Student: The target is a GIY-YIG domain-containing protein from the Parcubacteria group. Its site mixes greasy side chains, lysines and strand backbone. How does an antibody Fv cover the greasy parts while satisfying the polar groups?

Target: MYYVYFLKSKVKSKIYVGCTADLKKRFTKHNHGKVQLTKAFAPWNIVYYEAHLSKTLARIAELFYKSSQGRRQIKKKLGMK

Starting Fv: VH: QVQLVQSGAEVKKPGSSVKVSCKASGGSYKNLSISWVRQAPGQGLEWMGWILLFIGQTNYAQKFQGRVIITADESSNTAYMELNSLKSEDTAVYYCAKMRLSSRFGRVFLYYGELNIWGQGTMVTVSS VL: DIVLTQTPLSLPVSLGDQASISCRSSQSLLLSNGNSYLHWYLQKPGQSPKLLIYKASNRYSGVPDRFSGSGSGTDFTLKISRVEAEDLGVYFCSQLGFSLLMTFGAGTKLELK

Here is the predicted structure of the unmutated complex.
């Protein structure tokens, strides 16, 4: 099982999109400053995740959410203004 | 239906700590999320924090930040709430409650949940 | 933090009366999907709280139809069409929003005159 997940910073107005096979380990890395791109905005909450049967499907979804159209979809899913 | 059973009543001295357990039974626990809520005698409900057992994600009310530690043992479907540096004002009934998370077609939203199942409560008395 | 203000704090009634309890949120609880994430609980004397209404207007399983919830955004109401003895206790509204920080209203005590 492969996951696409959204992190919301507890301290800044930031959303990060990631993909992993092990959601617990990846979440722990983000919050212990082990991910260079996200350590500046730690600590993080996971606010959403979706499960995919394959790595390829999860990667496609991740790339969509990282696009400008996908970022607008994130706001709709989370009920953000 | 999930049931939540809490550990028994405790009497504590000021400055000590208490750890209350909350065991879930009777269901699937992949996305089990437990909130802790306290109620001082004659008072309202006060949310302390919650944990998502699968991930270990926690959130704490600002009032309890630094004094409360919520943990879980996923293998036994048990959540724990530890409150440190107890004062007489911490005398209360401590409830655990299961949050109902929105989940559809492998998609899980970790917000907007209601507390649909409550434990029986644990009385903690802090006195000299 | 989102503040929930309940009115009244005490509501004396006679059995058979209609009762109305208000909850006002300091921020809108309305999402783009049209749902307002405001919930109601009843705590009967000596018992744990129990869920009555979720998402402003949906009755939880086993809740009698004399209970109804309404409202959207910031203003919410719980109504009991004919109060019965088993309805006495303290009613709490609550919310859990995007911040993942839950809050409760102070409660409304429904009690006999």
């Amino acid at each position: 099982m492969y996951y696409v997940y959204f992190l919301k910073s507890k301290v800044k107005s930031k959303i990060y999109v990631g993909c992993t096979a092990d959601l617990k380990k990846r979440f722990t890395k983000h919050n212990h400053g082990k991910v260079q791109l996200t350590k500046a905005f730690a600590p993080w909450n996971i606010v959403y995740y979706e499960a995919h049967l394959s790595k390829t499907l999860a990667r496609i979804a991740e790339l969509f959410y990282k696009s400008s159209q996908g970022r607008r979809q994130i706001k709709k899913k989370l009920g953000m203004k | 239906q999930v049931q939540l059973v809490q550990s028994g009543a405790e009497v504590k001295k000021p400055g000590s700590s208490v750890k209350v357990s909350c065991k879930a039974s009777g269901g699937s626990y992949k996305n089990l999320s437990i909130s802790w809520v306290r109620q001082a005698p004659g008072q309202g409900l006060e949310w302390m924090g919650w944990i998502l057992l699968f991930i270990g994600q926690t959130n704490y009310a600002q009032k309890f930040q630094g004094r409360v530690i919520i943990t879980a043992d996923e293998s036994s479907n048990t959540a724990y709430m530890e409150l440190n540096s107890l004062k007489s004002e911490d005398t209360a009934v401590y409830y655990c409650a299961k949050m109902r998370l929105s989940s559809r077609f492998g998609r899980v939203f970790l917000y907007y949940g209601e507390l649909n199942i409550w434990g029986q409560g644990t009385m903690v008395t802090v006195s000299s | 933090d989102i503040v929930l203000t309940q009115t009244p704090l005490s509501l004396p009634v006679s059995l058979g009366d209609q009762a109305s309890i208000s909850c006002r949120s300091s921020q809108s609880l309305l999402l783009s999907n049209g749902n307002s994430y405001l919930h109601w609980y009843l705590q009967k004397p000596g018992q744990s709280p129990k869920l009555l209404i979720y998402k402003a207007s949906n009755r939880y399983s086993g809740v009698p139809d004399r209970f109804s919830g309404s409202g959207s955004g910031t203003d919410f109401t719980l109504k009991i069409s004919r109060v019965e003895a088993e309805d006495l206790g303290v009613y709490f509204c609550s919310q859990l929003g995007f911040s993942l920080l839950m809050t409760f209203g102070a409660g409304t005590k429904l009690e006999l005159k």

Tutor: Heavy-chain (HC) CDR-H3 pairs with a target strand: HC G106, V108 and L110 form backbone hydrogen bonds with target A51, Y49 and V47. CDR-H2 covers target L23, F27 and I46, while light-chain (LC) CDR-L3 reaches target K8 and M80. Numbering is sequential along each chain. All structures and outcomes here are model predictions, untested by experiment.

Student: What do HC I55→L, R107→N and L110→P with LC L31→Y do to affinity?

Tutor: They lower predicted affinity sharply. HC L55 trades target F27 for K24, HC N107 loses the salt bridge to target E50, and LC Y31 settles against target G79. HC P110, lacking an amide hydrogen, loses the backbone bond to target V47. That is a plausible culprit, though the changes come together.

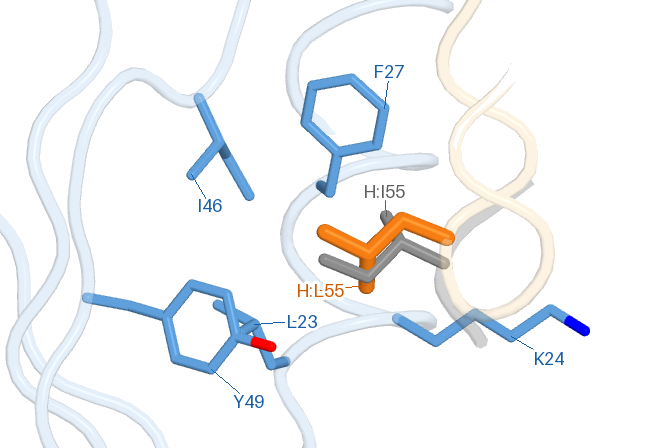
HC I55→L near target L23, K24, F27 and I46, with the old side chain gray, the new orange and the target blue. Here and below, any dashes link polar atoms that lie close in one sampled model; the description keeps to bonds found in a majority of the models.

Student: Would HC N59→D, V108→E and Y111→W with LC L100→M hurt binding?

Tutor: Yes, badly, by prediction, and no reliable complex emerges. In the parent, HC N59 and LC L100 meet target N45, HC V108 lies against target Y49, and HC Y111 against target V47 and L78. I can't assign the blame.

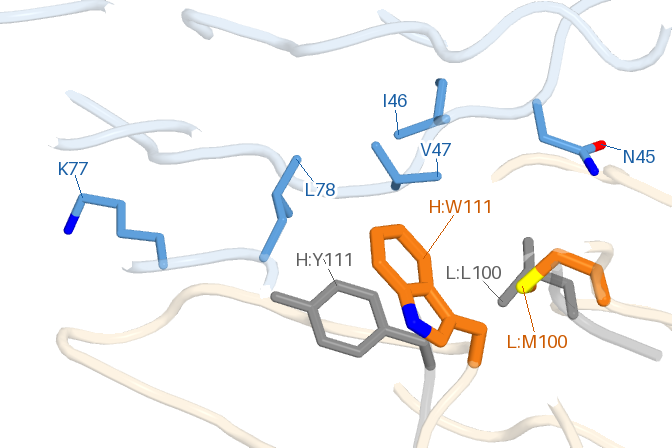
HC Y111→W and LC L100→M with target N45, V47, K77 and L78.

Student: Are HC Y112→A and LC S32→E, F98→W and S99→N likely to harm the interaction?

Tutor: No, they should help, and this mutant becomes the parent. HC A112 gives up a hydrogen bond to target L78's backbone. LC E32 now rests against target G79 and M80, and LC N99 still only grazes target N45. LC W98 keeps target K8 and M80 but leaves V47 and L78, while LC L100 picks up V47. No single change can claim the gain.

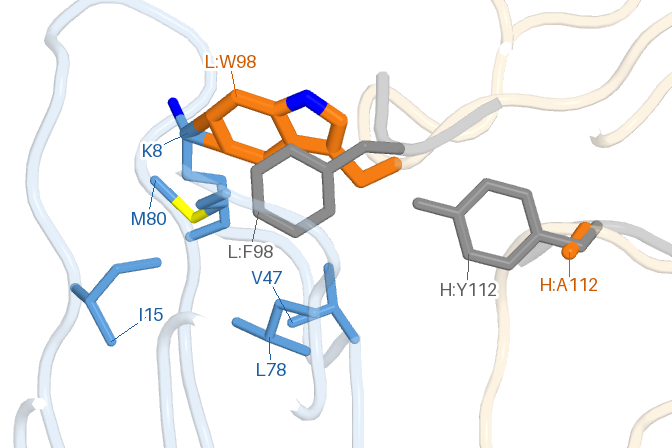
LC F98→W and HC Y112→A with target K8, V47, L78 and M80.

Student: Is HC Y111→G favourable or unfavourable?

Tutor: Unfavourable for predicted binding. The tyrosine covers target L78 and hydrogen-bonds to target K77's backbone; glycine does neither. LC W98 gains contact with target V47 and L78, but apparently cannot compensate.

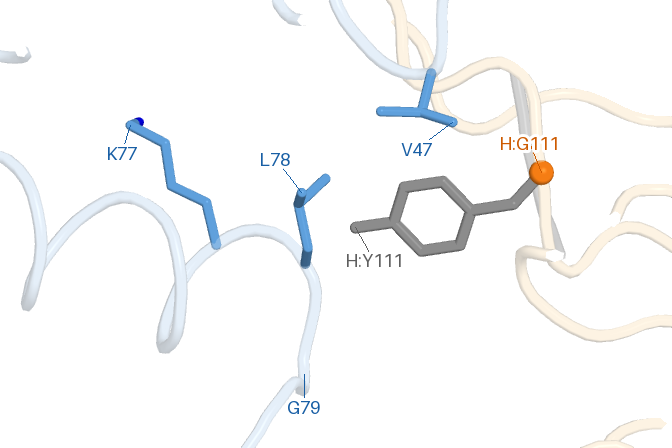
HC Y111→G with target V47, K77 and L78.

Student: How do HC I55→R, G106→K, R107→E and F109→P affect affinity?

Tutor: Predicted affinity falls steeply, with no dependable pose. Arginine brings charge to where HC I55 meets greasy target L23, F27 and I46, and the other changes rewrite the strand-pairing segment. Either could be costly.

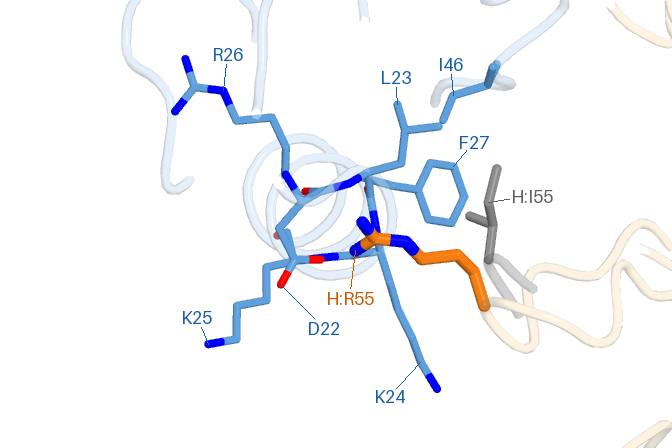
HC I55→R laid onto the parent's pose, near target L23, K24, F27 and I46.

Student: Would LC Y60→F weaken the grip?

Tutor: No real effect is predicted. Neither ring makes lasting contact with the target, so the hydroxyl probably matters little. The parent stays.

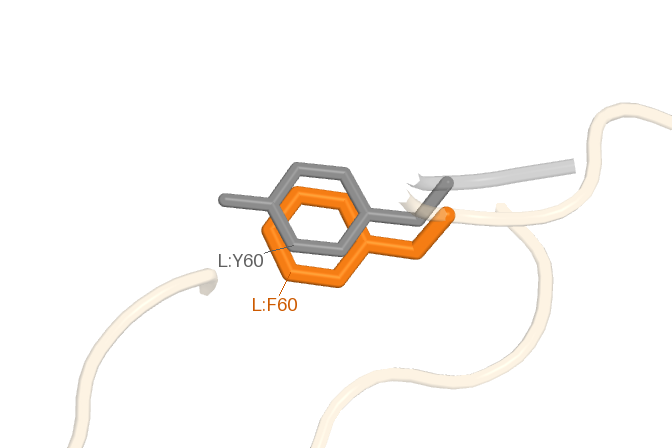
LC Y60→F, with no target residue close enough to draw.

Student: Is HC F54→Y likely to hurt?

Tutor: No, predicted binding stays about level. Phenylalanine lies against target L23 and Y49, whereas tyrosine only brushes target D22 and K24. A new salt bridge from HC E74 to target K24 may offset that loss.

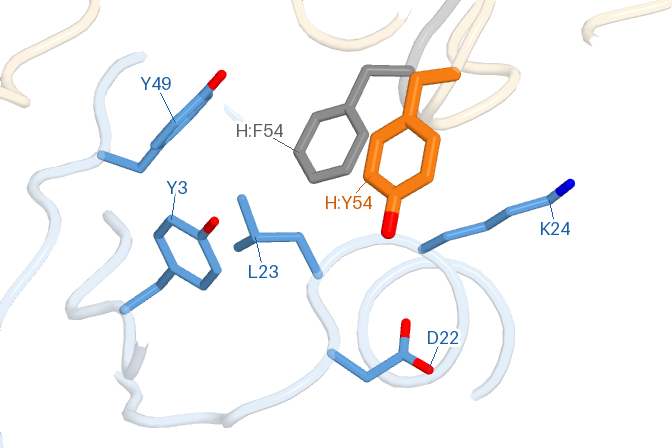
HC F54→Y with target D22, L23, K24 and Y49.

Student: Is HC F54→W favourable?

Tutor: It looks neutral in the model. Tryptophan keeps target L23 and Y49, adds Y3 and hydrogen-bonds to Y49, but HC I55 loses target I46 and Y49. The position seems to tolerate different aromatics, and we keep phenylalanine.

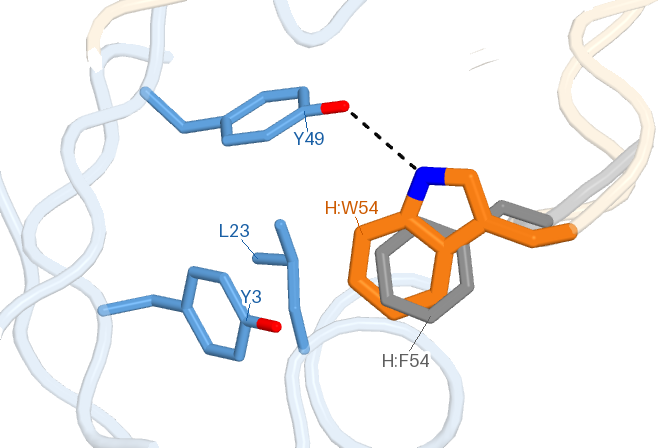
HC F54→W with target Y3, L23 and Y49.

Student: What does HC F109→M do to affinity?

Tutor: Nothing meaningful is predicted, so the parent stands. Methionine keeps target Y48 and lets go of K77, suggesting that a flexible hydrophobic chain can replace the ring.

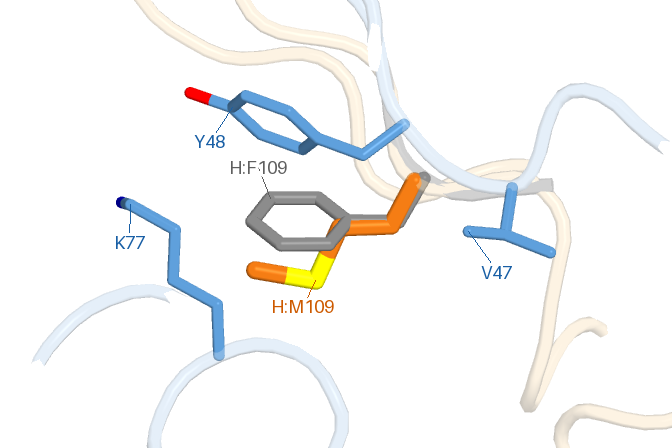
HC F109→M with target Y48 and K77.

Student: Would HC Q57→F, R107→H and L110→V with LC N99→M hurt?

Tutor: Yes, severely in the prediction, leaving no trustworthy pose. Phenylalanine cannot make HC Q57's hydrogen bond to target I46's backbone, and valine has less reach than HC L110 across target I46, V47 and Y49. Both are only suspects.

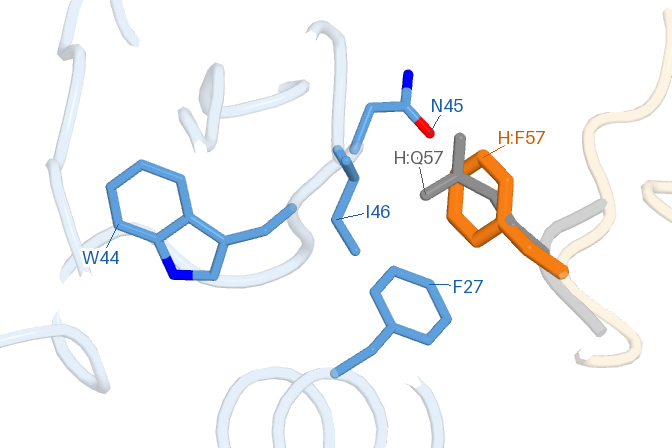
HC Q57→F laid onto the parent's pose, near target F27, N45 and I46.

Student: Is HC L110→F likely to damage the interaction?

Tutor: Yes, the predicted loss is large. Yet phenylalanine keeps leucine's contacts with target I46, V47 and Y49, including the backbone bond, and LC W98 replaces LC L100 against target V47. The contacts don't explain the drop; perhaps the ring fits poorly.

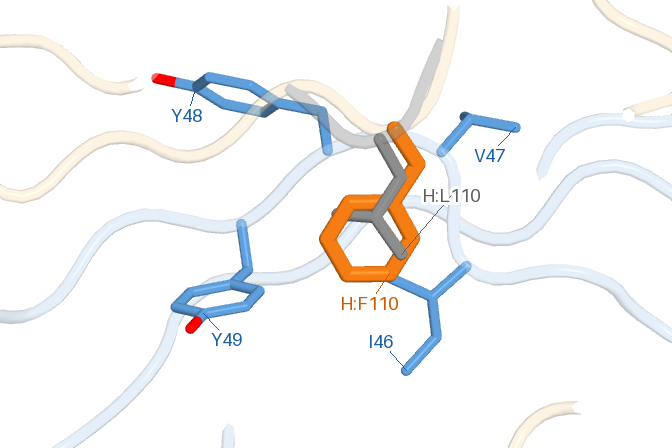
HC L110→F with target I46, V47, Y48 and Y49.

Student: Is HC Q57→S favourable or not?

Tutor: Unfavourable, the model says. Glutamine spans target F27, N45 and I46 and hydrogen-bonds to I46's backbone. Serine retains only F27, presumably being too short, and a new backbone bond from LC N99 to target N45 doesn't rescue it.

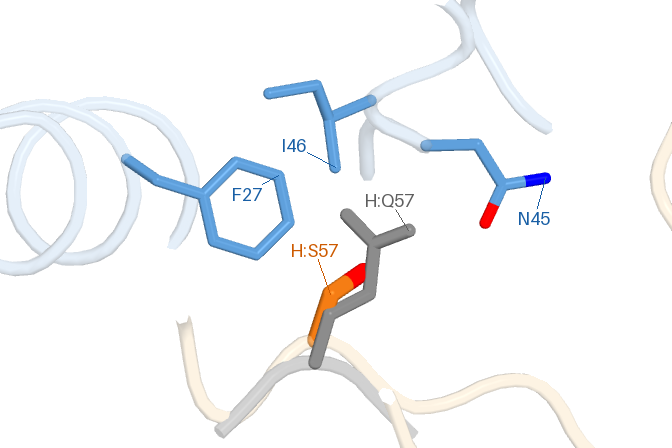
HC Q57→S with target F27, N45 and I46.

Student: What does HC L52→N do to affinity?

Tutor: It raises predicted affinity, making this mutant the parent. Neither residue has a steady hold on the target, so contacts offer no explanation. An effect on CDR-H2's shape is only a guess.

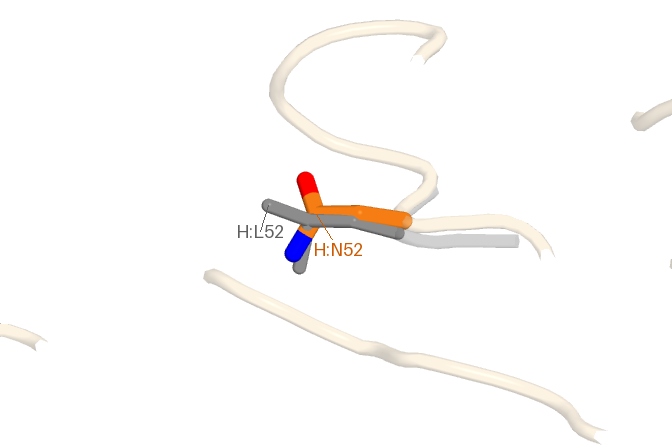
HC L52→N, with no target residue near enough to draw.

Student: Would HC R107→K and L110→E with LC N99→I and L100→R hurt?

Tutor: Yes, heavily by prediction, and no convincing complex forms. Glutamate puts charge where HC L110 meets target I46, V47 and Y49, and arginine replaces the leucine against target N45. Burying charge is a possible cause, but nothing isolates it.

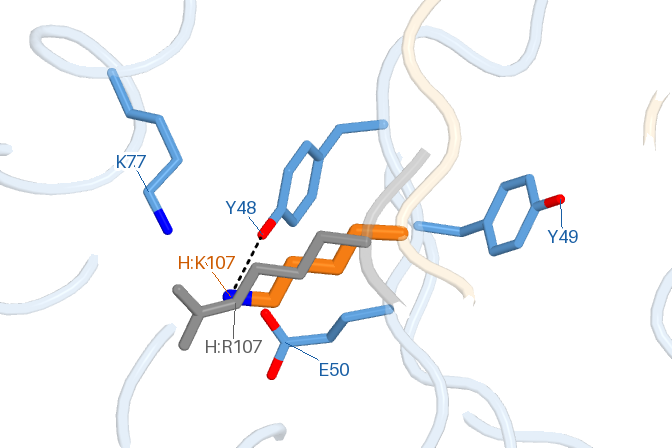
HC R107→K with target Y48, E50 and K77.

Student: Is HC G106→Q likely to be harmful?

Tutor: Yes, it is predicted to weaken binding. The backbone bond to target A51 survives, and glutamine even adds contact with that residue. The loss is unexplained, though the loop may need glycine's flexibility.

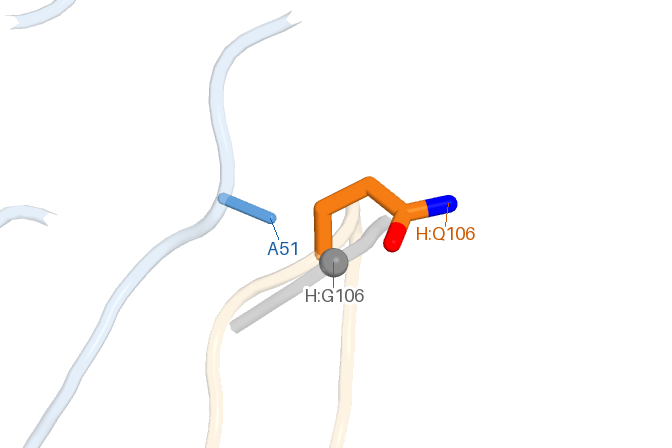
HC G106→Q with target A51.

Student: Is HC V108→P favourable or unfavourable?

Tutor: Strongly unfavourable for predicted binding. Proline still touches target Y49 but loses the backbone bond to it, and HC L110's bond to target V47 goes too. One missing amide hydrogen seems to unzip part of the pairing.

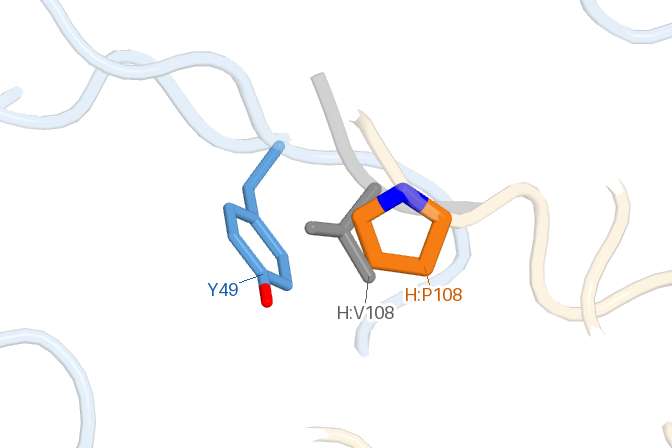
HC V108→P with target Y49.

Student: Which design comes out best?

Tutor: The one carrying HC L52→N and Y112→A with LC S32→E, F98→W and S99→N. It is predicted to bind far better than the start, with a confidently modelled interface.

Final Fv: VH: QVQLVQSGAEVKKPGSSVKVSCKASGGSYKNLSISWVRQAPGQGLEWMGWINLFIGQTNYAQKFQGRVIITADESSNTAYMELNSLKSEDTAVYYCAKMRLSSRFGRVFLYAGELNIWGQGTMVTVSS VL: DIVLTQTPLSLPVSLGDQASISCRSSQSLLLENGNSYLHWYLQKPGQSPKLLIYKASNRYSGVPDRFSGSGSGTDFTLKISRVEAEDLGVYFCSQLGWNLLMTFGAGTKLELK

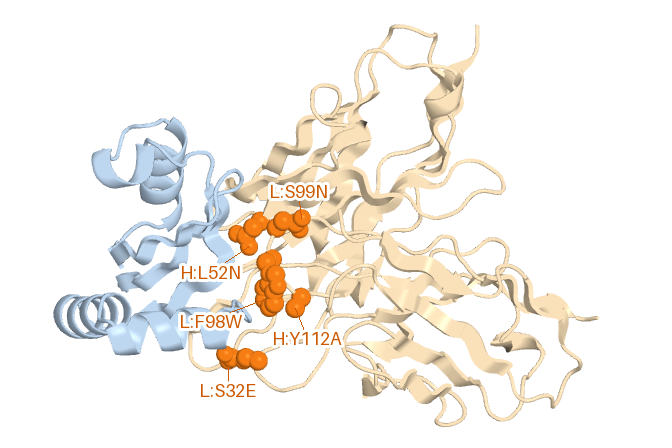
The final complex, target pale blue and binder pale orange, with side chains that differ from the start as orange spheres.

Student: So what does this target want?

Tutor: The predictions favour intact backbone pairing with target V47, Y49 and A51, using glycine at HC 106, a non-proline residue such as valine at HC 108, and leucine at HC 110. They favour HC Q57 and Y111, which both cover greasy target side chains and hydrogen-bond to target backbone.

An aromatic suits HC 54, and phenylalanine or methionine suits HC 109. HC I55 covers target L23, F27 and I46, though it is never changed alone. Keep HC N52, and keep HC A112 with LC E32, W98 and N99 as a set. Avoid proline in the paired strand, phenylalanine at HC 110, and shrinking HC 57 or 111; charge against the greasy patches is also suspect.